The target is a phasin domain-containing protein from Variovorax, and the binder is a 64-residue minibinder.

Target sequence: MTRTSVLLTPSELQTSMRPLRAAAKALRVGVATEVQWDQVRSSVQAAQVVEQRVMPLGVSEHLQSAQTALQAIAQRAMATGAWRAAEIYLQEIDHIMTAVDLHEWQLLQLSAAEAQRYVPKPPIQTLCQPTSDVGQLQGVLA

Starting binder, the first parent sequence: DEIIERAIAAVFSRFGSDLTDDEYAELKALVRKEAKGTKDDDEVSRIARKAYFSILFKRRRRRQ

A model of the two together, with the target as the first chain:
Amino acid sequence: MTRTSVLLTPSELQTSMRPLRAAAKALRVGVATEVQWDQVRSSVQAAQVVEQRVMPLGVSEHLQSAQTALQAIAQRAMATGAWRAAEIYLQEIDHIMTAVDLHEWQLLQLSAAEAQRYVPKPPIQTLCQPTSDVGQLQGVLA
Amino acid sequence: DEIIERAIAAVFSRFGSDLTDDEYAELKALVRKEAKGTKDDDEVSRIARKAYFSILFKRRRRRQ
Repeated sequence: MTRTSVLLTPSELQTSMRPLRAAAKALRVGVATEVQWDQVRSSVQAAQVVEQRVMPLGVSEHLQSAQTALQAIAQRAMATGAWRAAEIYLQEIDHIMTAVDLHEWQLLQLSAAEAQRYVPKPPIQTLCQPTSDVGQLQGVLA
Repeated sequence: DEIIERAIAAVFSRFGSDLTDDEYAELKALVRKEAKGTKDDDEVSRIARKAYFSILFKRRRRRQ
């Protein structure tokens, strides 16, 4: 089976979405790292691009609400000058989970070529920090 | 069942002003159908939001 005829399978989508959903859950329970916060922020931004340029549903306001929630969370998390995970409000959780679910839903609707442009990518390989951080990926083992 | 109704209520509280009565009835029916047998609160919430997006997608198609 080749991957050139790209429909995102549920398994492929779940694999792409799993780190993002873990990051969103970490935000919800108040234990997210800055990296996890940025993962969610990047996903919301990708979803906004899809909403604006690829497949509008009229939900840009909901994506803006998620962006606002993420900024408020970051402000609280950085209140002491260094990132410290912060509790979030129920409304903020709702905005963020709406955006994450929208991003997943968008990926299911898009053609494979478009979906691959917007699939969430892990922000960092799970192993060591890359020795040079150049992003060639040749020295990183998964 | 209580998890399902809570998820529907949460979606309606956030988005209900954007839905007609018919669309809200459709949302409830779709969520109850798709979430039947699901015990995970997070999964039910996800189903409810996806139902909302599907309804908006149908609305958009009517404009064509």

Every structure and outcome here is computed by a prediction model; none has been tested in the laboratory.

## Trial 1: Lys50→Phe

Predicted outcome for the Lys50→Phe mutant: a large gain of affinity. It becomes the new parent sequence. Residue 50 sits on the binder's helix 3, where Lys50 rests against the target's Trp105. Phe50 keeps that contact and adds Asp101, Glu104 and Leu108. The likely reason is that a flat, greasy ring suits Trp105 and Leu108 better than a charged chain does.

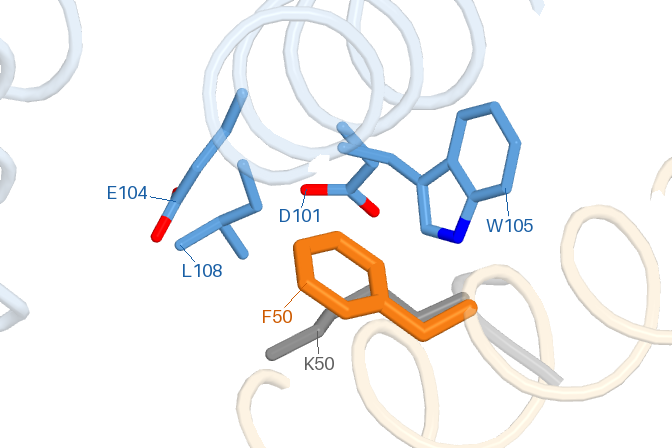
Lys50→Phe in close-up, with the old side chain in gray, the new one in orange and target residues Asp101, Glu104, Trp105 and Leu108 in blue. Here and below, any dashes link polar atoms that lie close in one sampled model; only those that persist from model to model count as bonds in the text.

## Trial 2: Arg49→Gln and Phe57→Tyr

The double mutant is scored against the parent sequence, and the computed verdict is detrimental. The parent stays. Both residues are on helix 3. Arg49 forms salt bridges with the target's Asp94 and Asp101, touches Met97 and hydrogen-bonds to Thr98. Gln49 keeps only hydrogen bonds to Thr98 and Asp101. Tyr57 touches the same residues as Phe57: Met55, Leu57 and Trp105. The loss of positive charge beside two acids probably matters, though the pair is not separated here.

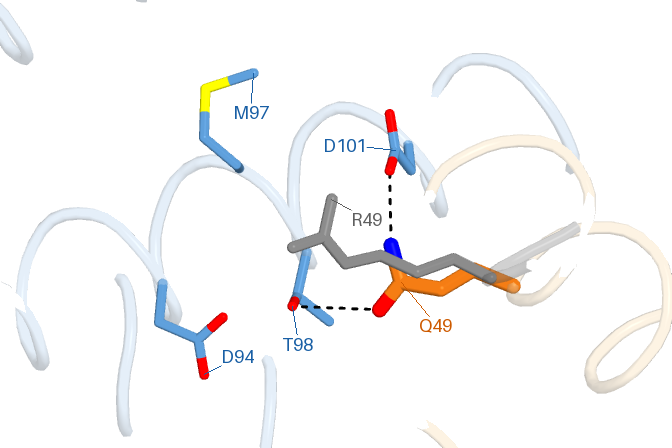
Arg49→Gln in close-up, with target residues Asp94, Met97, Thr98 and Asp101.

## Trial 3: Arg46→Gln and Phe53→Tyr

Together, these two substitutions in the binder are predicted to weaken binding to the target. The parent sequence is retained. On helix 3, Arg46 pairs with the target's Glu104 but also lies near Arg21, a like charge. Gln46 replaces the salt bridge with a hydrogen bond. Tyr53 keeps all of Phe53's contacts and adds a hydrogen bond to the backbone of Thr98. Losing the charge pair with Glu104 may explain the drop, but the mutant cannot say which substitution is responsible.

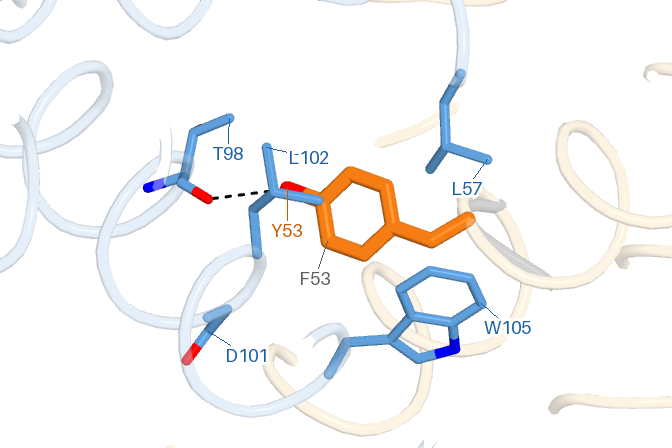
Phe53→Tyr in close-up, with target residues Leu57, Thr98, Asp101, Leu102 and Trp105.

## Trial 4: Tyr52→Asp

Predicted outcome for the Tyr52→Asp mutant: a large loss of affinity. The parent sequence stays. Tyr52, on helix 3, makes only slight contact with the target's His62, and Asp52 makes no lasting contact at all. So small a change at the interface does not account for so large a drop. This substitution is tested alone, so the effect does belong to position 52.

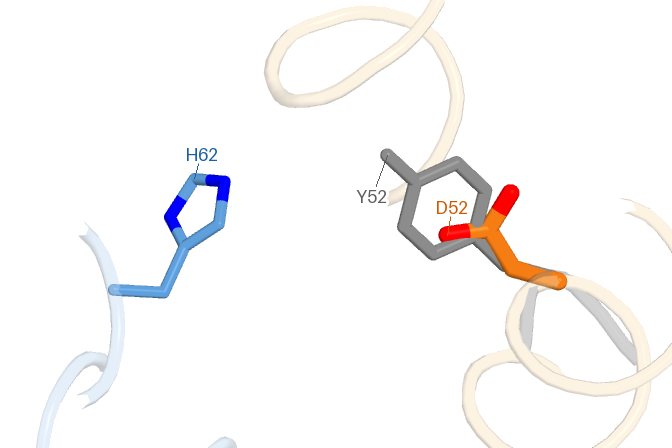
Tyr52→Asp in close-up, with target residue His62.

## Trial 5: Phe50→Val and Phe53→Tyr

This double mutant is scored as strongly detrimental by the model, and the parent sequence is kept. Phe50 lies against the target's Asp101, Glu104, Trp105 and Leu108, whereas Val50 only grazes Asp101 and Trp105. Tyr53 gains a hydrogen bond to the backbone of Thr98 but loses contact with Leu57. Valine is probably too small to cover the surface that phenylalanine fills, although Tyr53 may contribute to the loss.

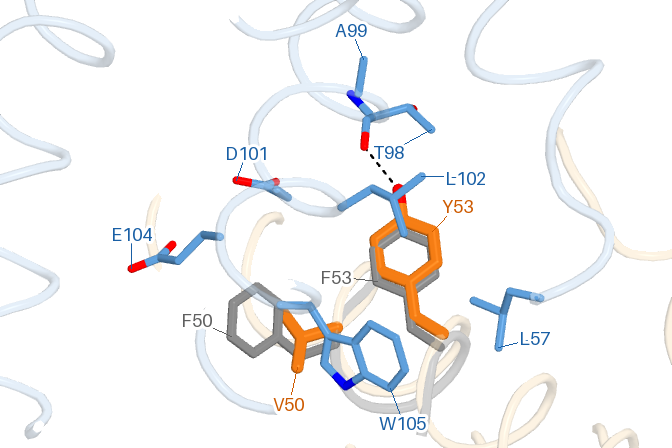
Phe50→Val and Phe53→Tyr in close-up, with target residues Leu57, Thr98, Ala99, Asp101, Leu102, Glu104 and Trp105.

## Trial 6: Arg46→Ser and Arg49→Tyr

In the binder, this pair of substitutions is predicted to weaken binding to the target by a large margin. The parent remains in place. Ser46 gives up the salt bridge with the target's Glu104 and hydrogen-bonds to Asp101. Tyr49 touches only Thr98, so both of Arg49's salt bridges disappear. On helix 1, the binder's Arg14 also exchanges its salt bridge with Asp94 for a hydrogen bond to that residue's backbone. Removing two positive charges from an acidic patch is a plausible cause.

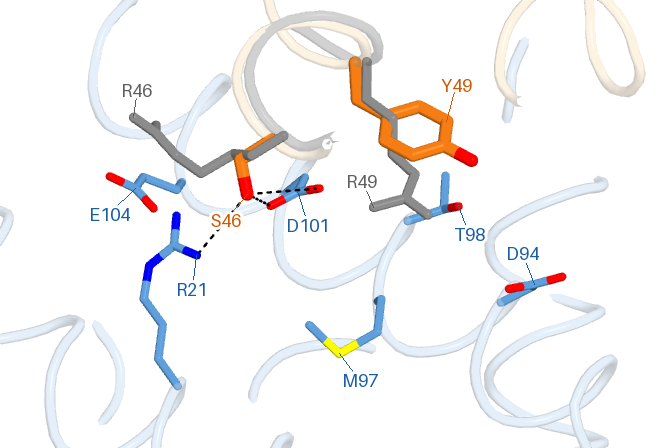
Arg46→Ser and Arg49→Tyr in close-up, with target residues Arg21, Asp94, Met97, Thr98, Asp101 and Glu104.

## Trial 7: Ser54→Asp and Phe57→Leu

Predicted outcome for this helix 3 double mutant: a gain of affinity. It becomes the new parent sequence. Asp54 hydrogen-bonds to the target's Trp105, just as Ser54 does. Leu57 still touches Leu57 and Trp105 of the target but leaves Met55. These contacts do not explain the improvement, and nothing here shows which substitution brings it.

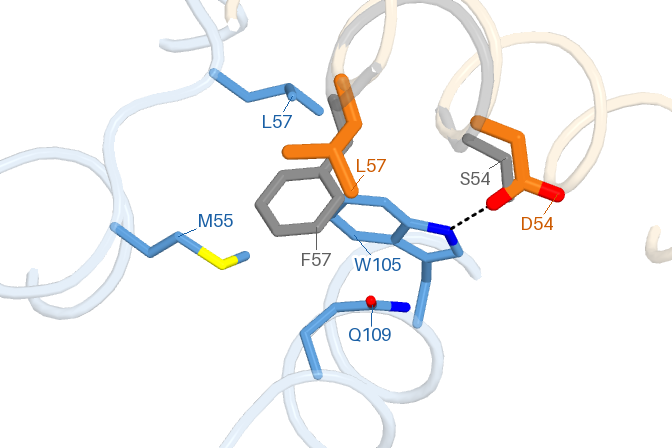
Ser54→Asp and Phe57→Leu in close-up, with target residues Met55, Leu57, Trp105 and Gln109.

## Trial 8: Phe15→Gln and Arg49→Gln

The model scores this double mutant as strongly detrimental, so the parent sequence stands. Phe15, on helix 1, rests against the target's His62; Gln15 touches both His62 and Thr98. Gln49 keeps contact with Asp101 but loses the salt bridges to Asp94 and Asp101 and the hydrogen bond to Thr98. The missing charge at position 49 is again a likely contributor, with the share due to Gln15 unknown.

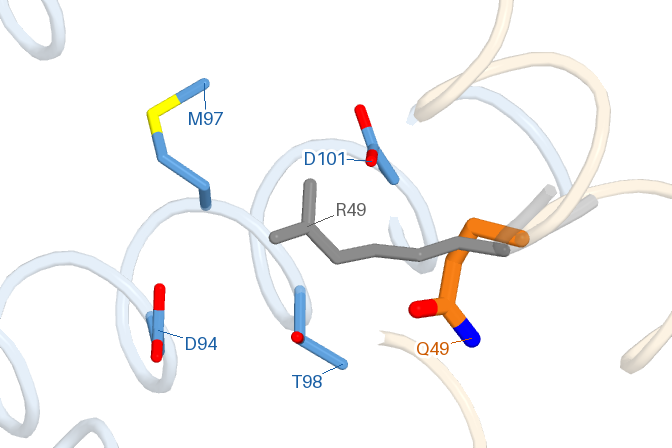
Arg49→Gln in close-up, with target residues Asp94, Met97, Thr98 and Asp101.

## Trial 9: Phe50→Tyr and Tyr52→His

These two substitutions in the binder are predicted to weaken binding to the target greatly. The parent sequence is unchanged. Tyr50 keeps every contact of Phe50 and adds a hydrogen bond to the target's Glu104. His52 loses the slight touch on His62 that Tyr52 makes. The contacts explain little of the drop. Since Tyr52→Asp alone is also predicted to be very costly, position 52 is a reasonable suspect, but not a proven one.

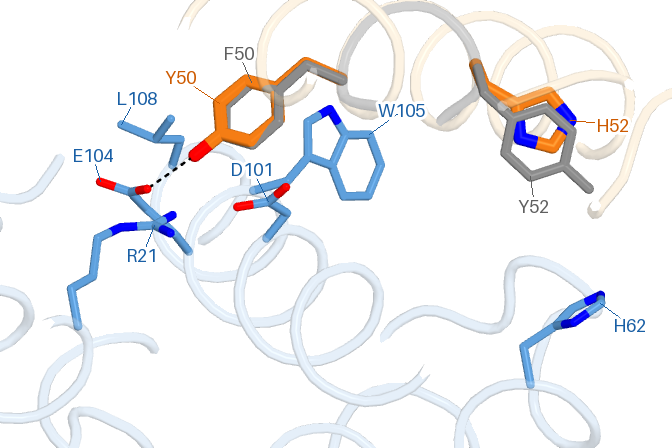
Phe50→Tyr and Tyr52→His in close-up, with target residues Arg21, His62, Asp101, Glu104, Trp105 and Leu108.

## Trial 10: Asp54→Ser and Leu56→Phe

Predicted outcome for this helix 3 double mutant: a loss of affinity. The parent sequence is kept. Ser54 loses the hydrogen bond to the target's Trp105 and only brushes it. Phe56 shifts from the target's Leu57 to Val59, and the binder's Phe53 also loses Leu57. The weaker hold on Trp105 and Leu57 may be the reason, without showing which substitution costs more.

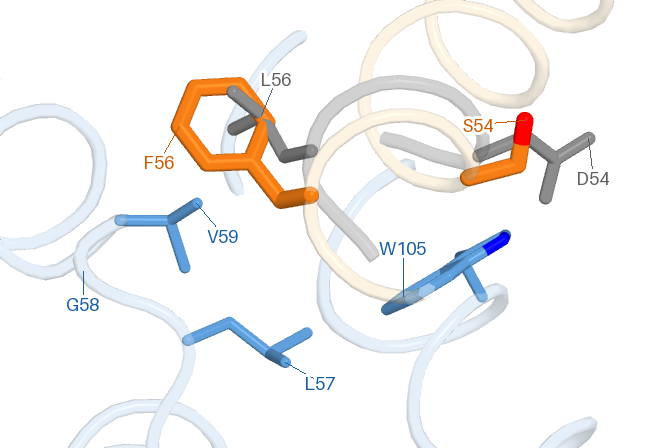
Asp54→Ser and Leu56→Phe in close-up, with target residues Leu57, Gly58, Val59 and Trp105.

## Trial 11: Phe50→His and Arg60→Tyr

The computed verdict on this double mutant is inconsequential: it scores about level with the parent sequence, which stays. His50 keeps contact with the target's Asp101, Glu104 and Trp105, loses Leu108 and gains a hydrogen bond to the backbone of Asp101. Tyr60, near the end of helix 3, still touches Pro56 but not Leu57. One inference is that histidine, also an aromatic ring, preserves much of what Phe50 does, though two opposite effects could also cancel.

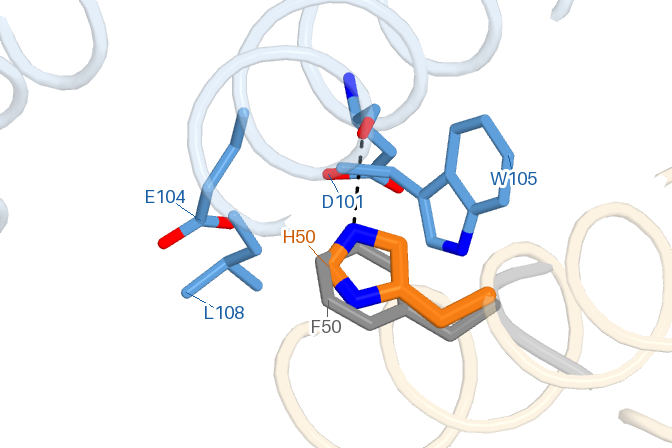
Phe50→His in close-up, with target residues Asp101, Glu104, Trp105 and Leu108.

## Trial 12: Arg46→His and Arg49→Leu

In the binder, these substitutions are predicted to weaken binding to the target by a large margin. The parent sequence stays. His46 hydrogen-bonds to the target's Asp101. Leu49 still touches Thr98 and Asp101, but its salt bridges are gone, and Arg14 loses its own with Asp94. A greasy side chain cannot answer the charge of the two aspartates, which probably contributes to the loss.

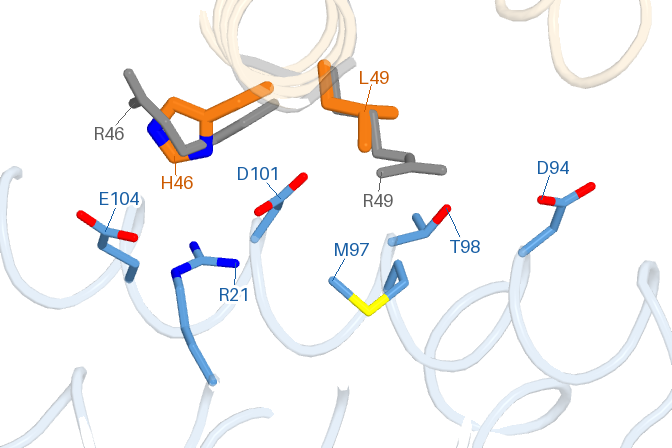
Arg46→His and Arg49→Leu in close-up, with target residues Arg21, Asp94, Met97, Thr98, Asp101 and Glu104.

## Trial 13: Ala29→Arg and Leu56→Ala

Predicted outcome for this double mutant: a gain of affinity. It becomes the new parent sequence. Residue 29, on helix 2, has no lasting target contact before or after. Ala56 still touches the target's Leu57, as Leu56 does. Elsewhere, Arg14 gains contacts with His62 and Thr98. How either substitution produces this is unclear, and the credit cannot be divided.

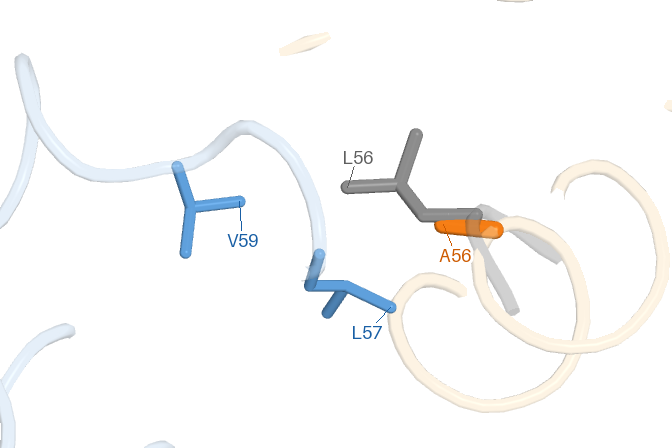
Leu56→Ala in close-up, with target residues Leu57 and Val59.

## Trial 14: Asp21→Glu and Arg63→Asn

The model's verdict on this double mutant is inconsequential, with a score about equal to that of the parent sequence, which is kept. Residue 21 is on helix 2 and residue 63 near the end of helix 3. Neither has a steady target contact before or after, which fits the flat result.

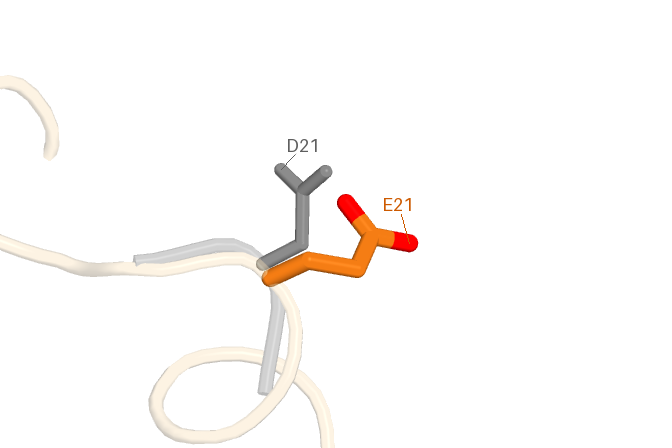
Asp21→Glu in close-up, with no target residue near enough to be drawn.

## Trial 15: Arg49→Met

This single substitution in the binder is predicted to weaken binding to the target greatly. The parent sequence stays. Met49 touches the target's Asp101 and Leu102 but loses both salt bridges and the hydrogen bond to Thr98. Arg14 also loses its contacts with His95. With no second substitution to share the blame, the loss traces to position 49, most simply through its missing positive charge.

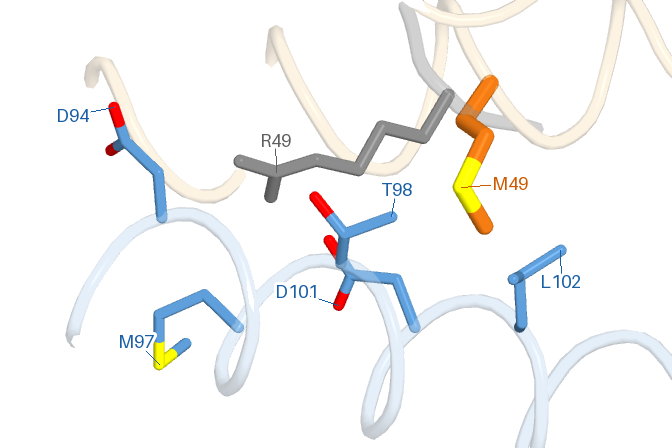
Arg49→Met in close-up, with target residues Asp94, Met97, Thr98, Asp101 and Leu102.

## Trial 16: Asp21→Glu and Val44→Ala

Predicted outcome for this double mutant: no real change in affinity. The parent sequence stays. Residue 21 on helix 2 and residue 44 on helix 3 both lack steady target contacts, with either side chain. Asp21→Glu also keeps its negative charge, so little change is unsurprising.

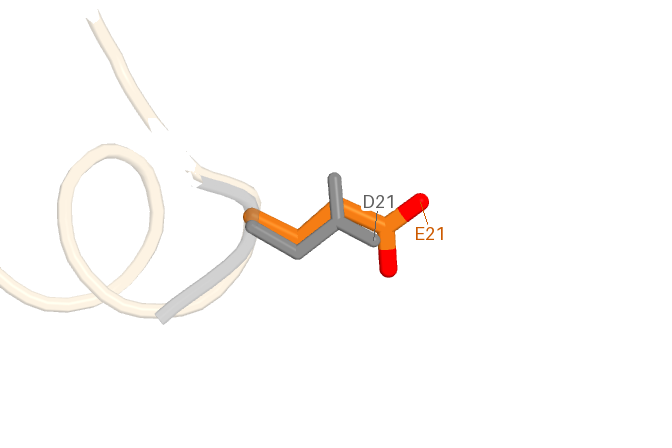
Asp21→Glu in close-up, again with no target residue near enough to be drawn.

## What this target wants from a binder

The best design overall is the parent sequence set in trial 13. It carries Ala29→Arg, Lys50→Phe, Ser54→Asp, Leu56→Ala and Phe57→Leu, and is predicted to bind far more strongly than the starting binder.

Final binder sequence: DEIIERAIAAVFSRFGSDLTDDEYAELKRLVRKEAKGTKDDDEVSRIARFAYFDIALKRRRRRQ

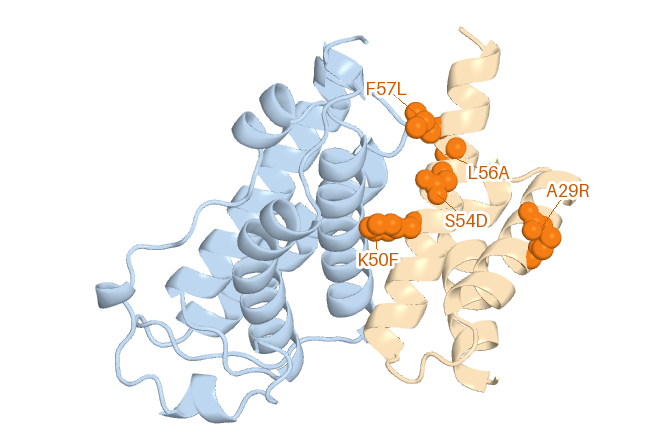
The whole final complex, with the target in pale blue, the binder in pale orange and the side chains that differ from the start as orange spheres.

The predictions favor a binder whose helix 3 carries most of the interface, supported by Arg14 and Phe15 on helix 1. Position 49 needs arginine, facing the target's Asp94 and Asp101: glutamine, tyrosine, leucine and methionine all accompany losses, and methionine does so alone. Arg46 is probably worth keeping near Glu104, but it is only ever changed alongside another residue.

Position 50 favors a broad aromatic side chain against Trp105. Phenylalanine clearly beats lysine, histidine may be tolerated, and valine looks too small. Tyrosine remains unresolved because it is tried only with a change at position 52. Tyr52 itself is best left alone, even though its contacts do not show why.

Around the target's Leu57 and Trp105, the predictions favor Asp54, Ala56 and Leu57 in the binder, each supported only in combination. Phe53 is also best kept, with the same doubt. Changes at positions 21, 44 and 63, away from the target, appear to matter little. Above all, avoid removing positive charge opposite Asp94 and Asp101, or shrinking the side chain that covers Trp105.